# A minibinder against ribonuclease HI

We start with a helical minibinder of 64 residues, which rests its second and third helices and adjoining loops against ribonuclease HI from Pseudomonas syringae pv. tomato.

The target sequence: MSDSVELFTDGACKGNPGPGGWGALLVCKGVEKELWGGEANTTNNRMELTGAIRGLEELKRPCEVTLVTDSQYVMKGITEWMVNWKKRGWKTAAKEPVKNADLWQLLDEQVSRHTVKWQWVRGHIGHPGNERADQLANRGVDEVRGIKRA

The starting design: MKKELRKFYDSLSPKEREYLIKMAKQQDGGESPKSIELALEENLDWFKRDIKKMRKIGFFNKNV

The predicted pose of the binder on its target:
Amino acid sequence: MSDSVELFTDGACKGNPGPGGWGALLVCKGVEKELWGGEANTTNNRMELTGAIRGLEELKRPCEVTLVTDSQYVMKGITEWMVNWKKRGWKTAAKEPVKNADLWQLLDEQVSRHTVKWQWVRGHIGHPGNERADQLANRGVDEVRGIKRA
Amino acid sequence: MKKELRKFYDSLSPKEREYLIKMAKQQDGGESPKSIELALEENLDWFKRDIKKMRKIGFFNKNV
Repeated sequence: MSDSVELFTDGACKGNPGPGGWGALLVCKGVEKELWGGEANTTNNRMELTGAIRGLEELKRPCEVTLVTDSQYVMKGITEWMVNWKKRGWKTAAKEPVKNADLWQLLDEQVSRHTVKWQWVRGHIGHPGNERADQLANRGVDEVRGIKRA
Repeated sequence: MKKELRKFYDSLSPKEREYLIKMAKQQDGGESPKSIELALEENLDWFKRDIKKMRKIGFFNKNV
């Protein structure tokens, strides 16, 4: 049996654009790994994508991953929209580059390395893994804003 | 076509319309009414299916 991993991801941002953070919690057989980071001038959608990318990137071997996100943007983009983006050369209906195409391409690469089952959860409904990822994302925001971590 | 989009849009509740505009902005970017309209027109079949799916899971209900 290959490794079975749960990955909880979230993103946060103060403003659009503004200081943002991403969080990822990996759980395998009860062992946890916390990941987080921040960027000074970003968006919530970029942070949501980054959390998923960095969480998957941490896995150094192909895994069976249940990826849990509260982002409809990430979920629908990777599971439904990307096929058309690829067909159209990463252009929108208005012939502009697809927003965040750089991160979408990175996410696609990481997803292809693993067997990923996507699960959407409604945010802030008492899902412990999602709440942990949210806390990590906010830690990233605080770090970028220069707020001292305790 | 614009007629088909108008008919679809008029069939939606206010909450469904708000969701639709949000998704159109996210899928194809752009904040202008024109770019949103283009995104909706180009992806209309997808949006119709997505609204049905979200209705089935009760996404637009006030039960959250």

Binder residues Met23, Gln26, Gln27 and Trp46 gather around the target's Trp81. Binder Asp28, Asp50 and Lys53 form salt bridges with target Arg88, Lys76 and Glu80, respectively. The third helix also meets a target loop at Ala93 and Ala94, while binder Phe59 leans on target Trp120. Every structure and outcome here is a computed prediction, with nothing measured in a laboratory. Each mutant is made from the running best binder and compared with it.

1. Lys53Gln replaces the third-helix lysine that pairs with target Glu80. The mutant comes out behind in the prediction. It has no reliable placement on the target, so we cannot read its contacts, although a neutral glutamine could not keep that salt bridge.

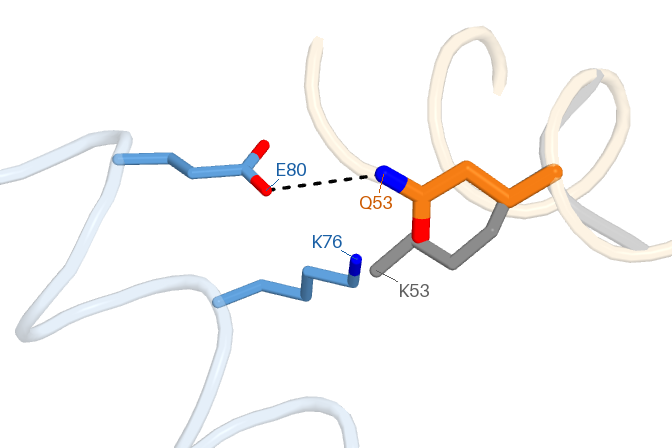
Lys53Gln near target Lys76 and Glu80, with the old side chain gray, the new one orange and target residues blue. The close-ups each come from a single predicted structure, whose polar contacts are dashed; the discussion ignores those that don't recur across predictions.

2. Tyr19Trp+Asp28Thr changes a second-helix tyrosine that grazes target Lys76, and the loop aspartate that pairs with target Arg88 and touches Thr92. Predicted binding is reduced, and the binder's position becomes uncertain. Losing the charge opposite Arg88 is a plausible cause, but the bulkier tryptophan may contribute.

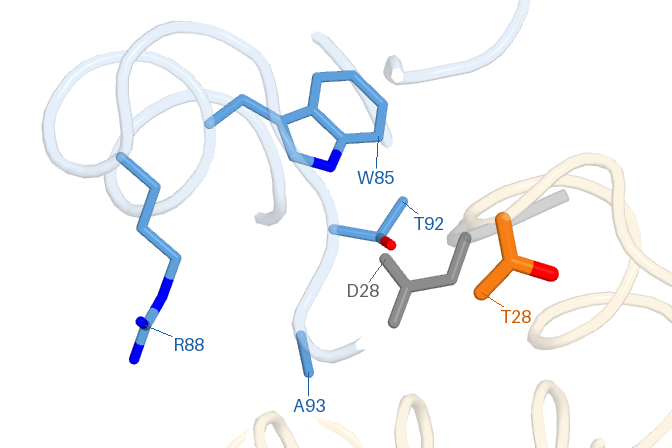
Asp28Thr with target Trp85, Arg88, Thr92 and Ala93.

3. Tyr19Asp+Met54Gln alters the same tyrosine, along with a third-helix methionine lying against target Gln72. The pair is computed to be unfavorable, and no dependable complex emerges. Both mutations give up nonpolar surface, which may matter, but we cannot separate their effects.

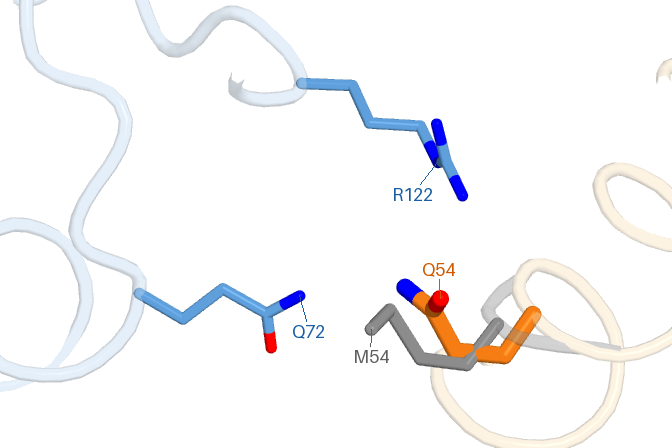
Met54Gln with target Gln72 and Arg122.

4. Gln26Glu+Gln27Ile changes neighbors in the second helix. Gln26 touches target Tyr73 and Trp81, while Gln27 touches Trp81 and makes a backbone hydrogen bond to target Trp85. Predicted binding is slightly improved, and this becomes the running best. Those contacts survive, and Glu26 adds a hydrogen bond to target Asn45. The gain could come from that bond, or from setting a nonpolar isoleucine against an aromatic patch.

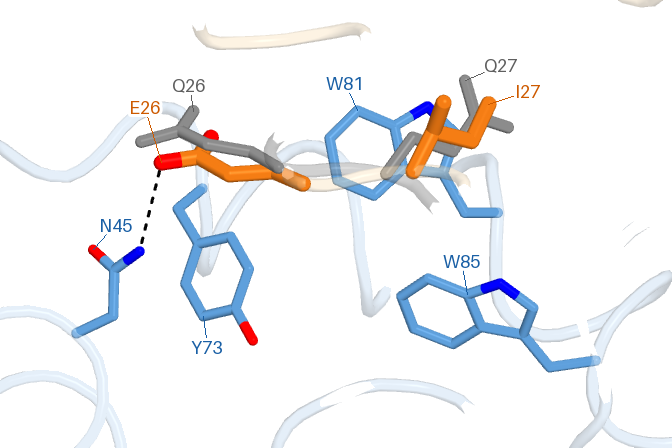
Gln26Glu+Gln27Ile among target Asn45, Tyr73, Trp81 and Trp85.

5. Glu42Asp shortens a third-helix acid that rests on target Ala93. Predicted binding is essentially unchanged, so we keep glutamate. Asp42 still touches Ala93 and forms a salt bridge with target Arg88. Elsewhere, binder Tyr19 gains a hydrogen bond to target Lys76, while binder Phe59 leaves target Trp120. These gains and losses may cancel.

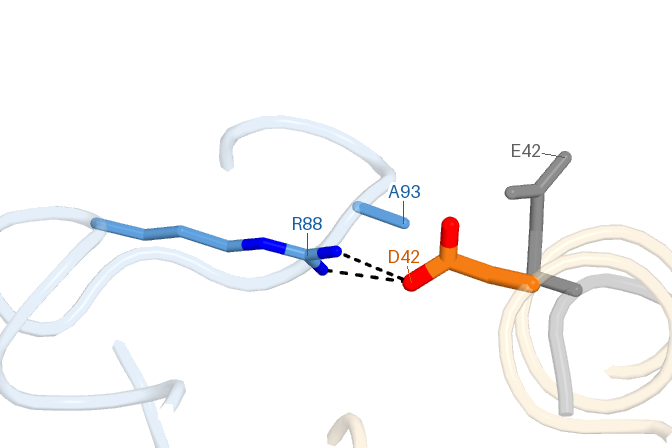
Glu42Asp beside target Arg88 and Ala93.

6. Gly30Tyr+Asp50Ser replaces a loop glycine with no lasting target contact, and the third-helix aspartate that pairs with target Lys76 close to Glu80. The mutant comes out far behind in the prediction, without a trustworthy placement. Serine cannot supply the charge, and tyrosine may restrict a loop that needs glycine's flexibility. Either could be responsible.

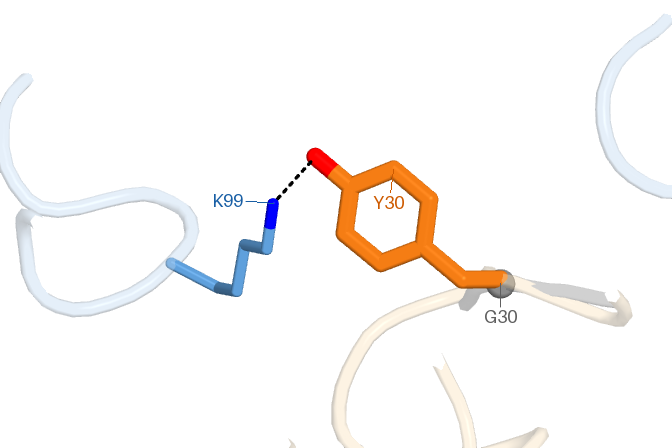
Gly30Tyr with target Lys99.

7. Ser35His+Trp46Phe makes two changes in the third helix. Ser35 has no regular target partner, whereas Trp46 lies against target Lys76, Glu80 and Trp81 and hydrogen-bonds to Glu80. Predicted binding is about the same, and neither mutation is kept. Phe46 still touches Glu80 and Trp81 but loses Lys76 and the hydrogen bond. His35 reaches target Ala94 and hydrogen-bonds to target Glu96, perhaps compensating for the smaller ring.

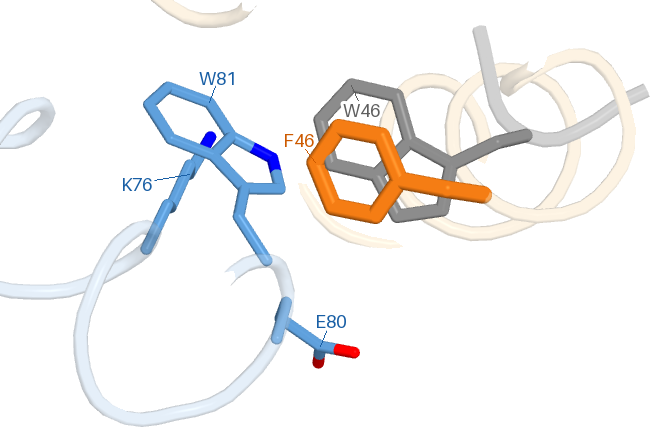
Trp46Phe against target Lys76, Glu80 and Trp81.

8. Asp50Thr changes only the aspartate paired with target Lys76. It is computed to be strongly unfavorable, and the binder finds no convincing position. Removing the acid should relieve any repulsion from target Glu80, so the salt bridge seems to be worth more than that relief. Threonine's branched side chain may also suit the helix poorly.

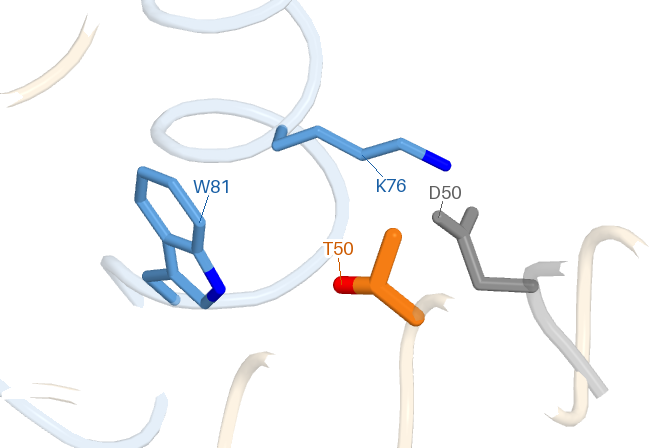
Asp50Thr with target Lys76 and Trp81.

9. Glu42Gln+Lys53His neutralizes the acid on target Ala93 and replaces the lysine that pairs with target Glu80 but also sits near the target's positive Lys76. The combination is predicted to boost binding and becomes the running best. Gln42 stays on Ala93, while His53 only brushes Lys76. Binder Tyr19 now hydrogen-bonds to Lys76, and binder Ile27 settles against target Trp85. Target Trp81 gains binder Asp28 as a neighbor and loses Met23 and Glu26. Less repulsion at Lys76 or a neutral group beside Ala93 could help; this mutant alone cannot tell us which.

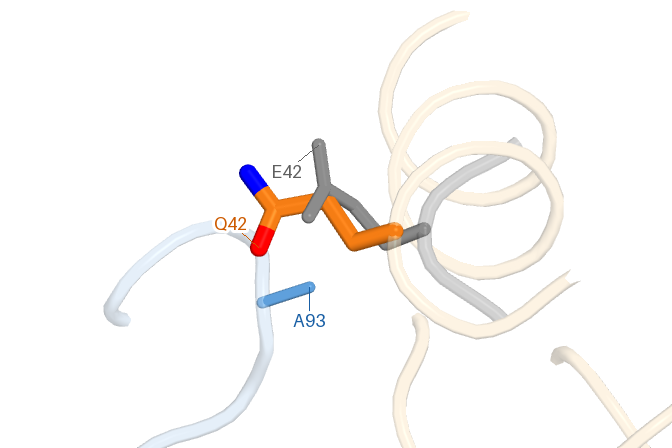
Glu42Gln beside target Ala93.

10. Gln42Asp+Trp46Phe puts an acid back against target Ala93 and shrinks the tryptophan that touches target Lys76, Glu80 and Trp81. Predicted binding is greatly reduced. The binder shifts, and although Asp42 pairs with target Arg88, Phe46 lacks the hydrogen bond to Glu80 and binder Ile27 loses target Trp85. Either mutation might cause the disturbance.

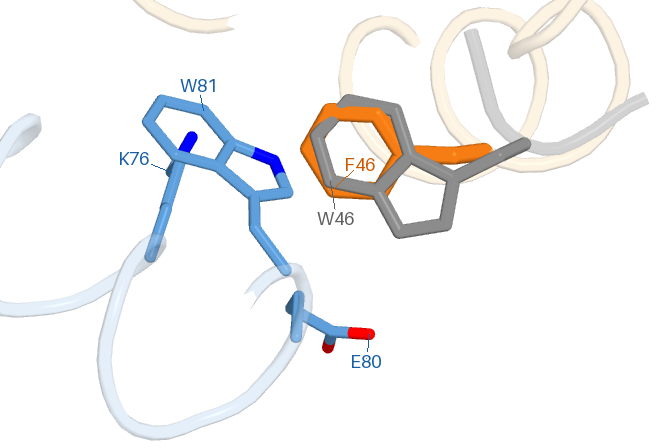
Trp46Phe with target Lys76, Glu80 and Trp81.

11. Gln42Asp now comes alone, replacing the glutamine on target Ala93. This mutant falls far behind in the prediction. The salt bridge to target Arg88 forms, but the binder moves, and its Tyr19, Glu26 and Ile27 lose their hydrogen bonds to target Lys76, Asn45 and Trp85. Aspartate is thus enough for a large loss, possibly because its new pairing draws the binder away from other partners.

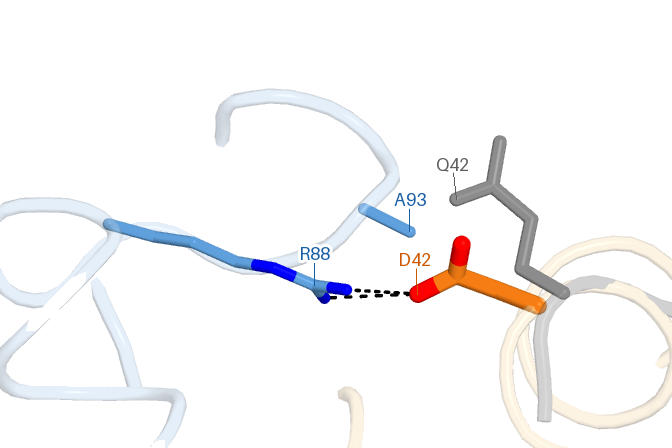
Gln42Asp beside target Arg88 and Ala93.

12. Leu40Met+Trp46Phe changes a third-helix leucine with no persistent target contact, together with the tryptophan that hydrogen-bonds to target Glu80. The pair is predicted to diminish binding sharply. Met40 gains no partner, Phe46 lacks that bond, and the binder shifts. Its Arg49 pairs with Glu80, but its Asp28 loses target Arg88 and Trp81. Suspicion falls on the phenylalanine because it sits at the interface, though methionine could affect the binder's own packing.

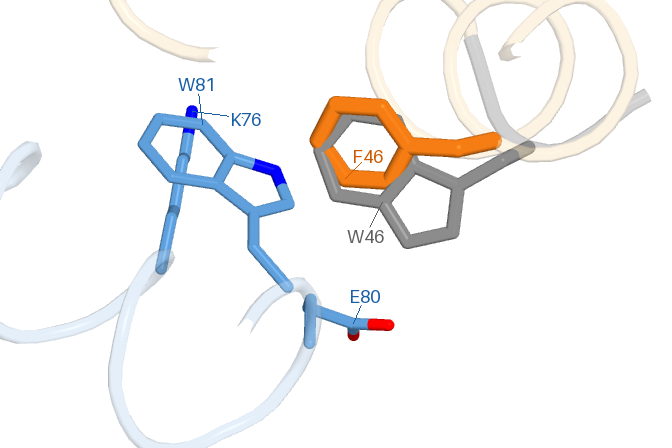
Trp46Phe near target Lys76, Glu80 and Trp81.

13. Ile27Val+Asp28Ala trims two adjacent side chains. Ile27 lies on target Trp81 and Trp85. Asp28 touches target Trp81, Thr92 and Ala93, pairs with Arg88 and hydrogen-bonds to the Ala93 backbone. The mutant is computed to be highly unfavorable, and its placement is unreliable. It probably gives up both nonpolar packing and polar anchoring, in proportions we cannot judge.

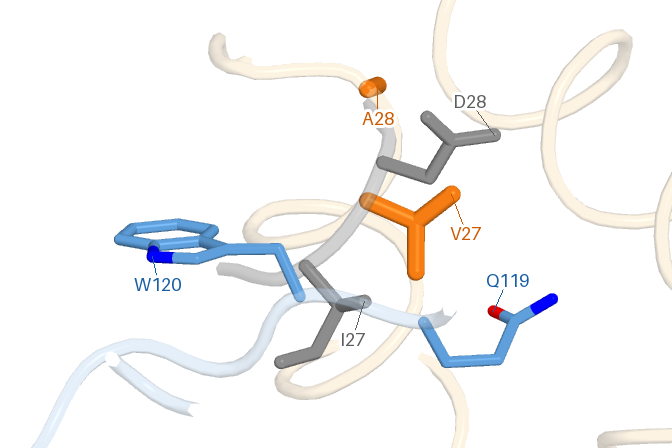
Ile27Val+Asp28Ala with target Gln119 and Trp120.

14. Leu38Trp enlarges a third-helix leucine that sits against target Ala93 and Ala94. Predicted binding is much reduced, with no well-defined arrangement of the two proteins. A reasonable inference is that leucine fits this small nonpolar surface, while the large indole ring crowds it.

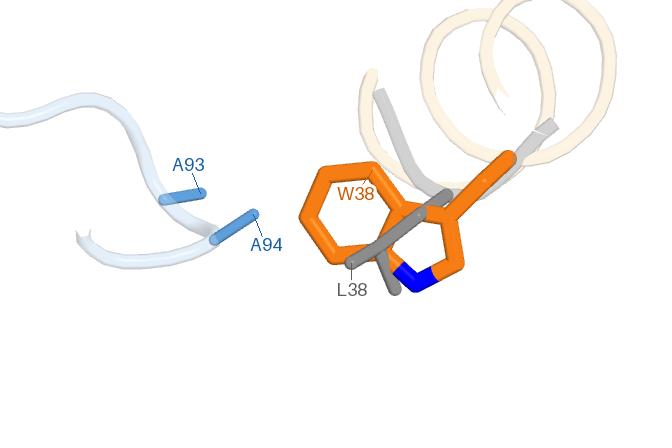
Leu38Trp with target Ala93 and Ala94.

15. Gln42Glu restores the original acid against target Ala93, leaving binder His53 in place. The mutant comes out far behind in the prediction. Glu42 still touches Ala93, but hydrogen bonds from binder Tyr19 and Glu26 to target Lys76 and Asn45 disappear. Glutamine and glutamate are nearly the same size, so the neutral amide appears to be what matters, at least alongside His53.

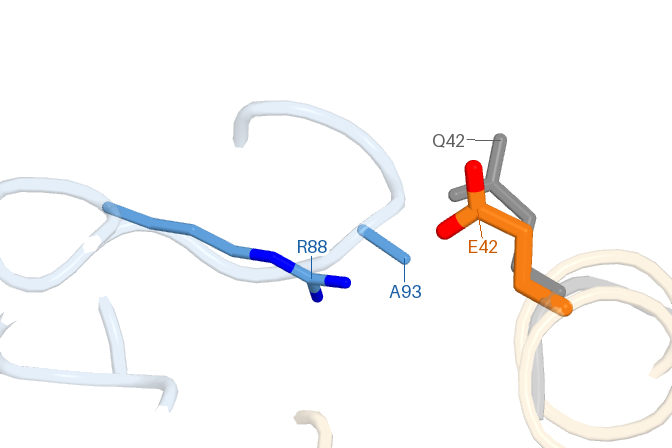
Gln42Glu beside target Arg88 and Ala93.

16. Phe59Tyr adds a hydroxyl to the loop residue resting on Trp120, in a strand of the target. It is computed to be slightly favorable and joins the running best. Tyr59 keeps the ring contact, and binder Ile27 now also touches target Tyr73. No new hydrogen bond appears, so the contacts do not clearly explain the small gain.

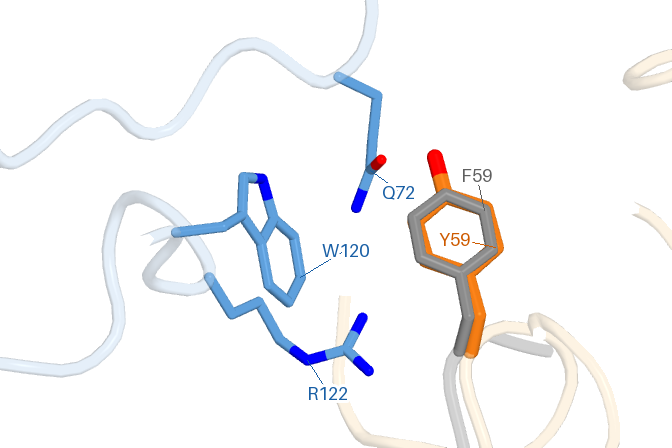
Phe59Tyr among target Gln72, Trp120 and Arg122.

17. Gln42Asp replaces the glutamine on target Ala93, this time with binder Tyr59 present. It is predicted to diminish binding greatly. Asp42 pairs with target Arg88, while binder Ile27 loses its packing against target Tyr73 and Trp85. Again, an attractive local salt bridge seems to come at the expense of the wider fit.

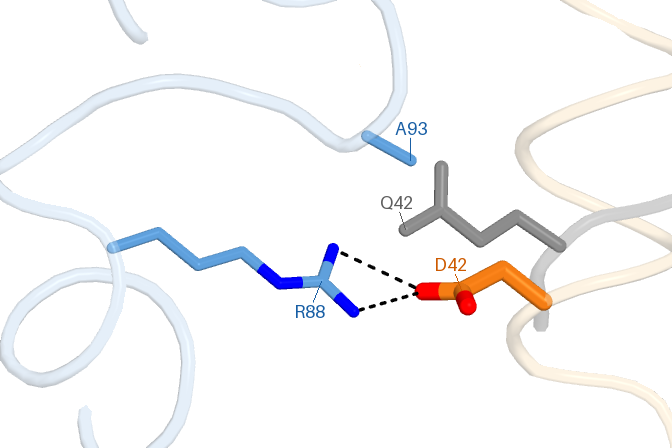
Gln42Asp with target Arg88 and Ala93.

18. Ile27Met+Gln42Glu exchanges the isoleucine lying among target Tyr73, Trp81 and Trp85, and the glutamine on target Ala93. Predicted binding is reduced. Met27 keeps only Trp81, Glu42 has no stable partner, and binder Gly29 gains a backbone hydrogen bond to target Lys99. Glutamate was already costly alone, so we cannot assign the loss to methionine.

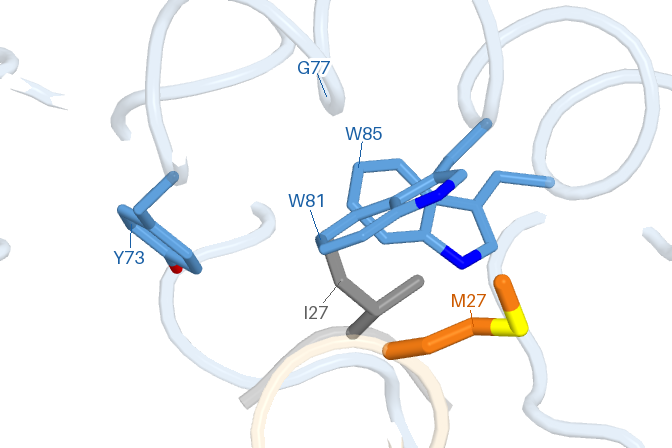
Ile27Met among target Tyr73, Gly77, Trp81 and Trp85.

19. Ile21Leu+Lys62Leu changes a second-helix residue and a loop residue near the binder's end, neither in regular contact with the target. Predicted binding is roughly unchanged, and the running best stands. Leu62 reaches target Arg122, but hydrogen bonds to target Lys76 and Asn45 and packing against Trp85 are lost, which may offset the new contact.

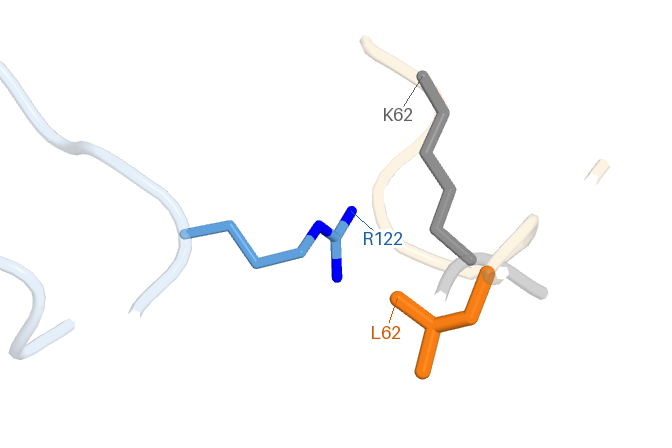
Lys62Leu beside target Arg122.

The overall best is mutant 16, carrying Gln26Glu+Gln27Ile+Glu42Gln+Lys53His+Phe59Tyr. It comes out far ahead of the starting design in the prediction, although confidence in its modelled interface is only moderate.

Its sequence: MKKELRKFYDSLSPKEREYLIKMAKEIDGGESPKSIELALEQNLDWFKRDIKHMRKIGYFNKNV

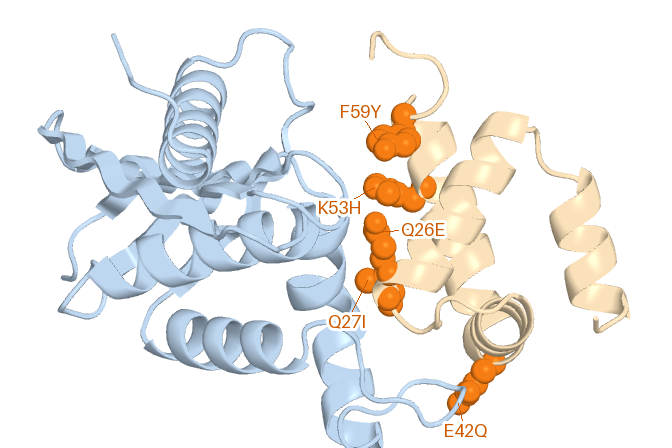
The final complex, with the target pale blue, the binder pale orange and side chains that differ from the start as orange spheres.

So what does this target want from a binder? The predictions favor nonpolar cover for its aromatic patch: binder Ile27 meets target Tyr73, Trp81 and Trp85, with binder Trp46 and Phe47 also against Trp81. Tryptophan looks the safer choice at position 46, where it can hydrogen-bond to target Glu80, although phenylalanine is never tested alone. Leucine suits binder position 38, and an aromatic ring at 59 meets target Trp120, with tyrosine slightly preferred.

Around that packing, the predictions favor acids in particular places: binder Asp50 opposite target Lys76 and, on the evidence of paired mutations, binder Asp28 and Glu26 opposite target Arg88 and Asn45. At binder position 42 they favor neutral glutamine, here accompanied by His53. They argue against adding bulk at 38, trimming 27 and 28 together, removing the charge at 50, or placing an acid at 42, even one that makes a new salt bridge.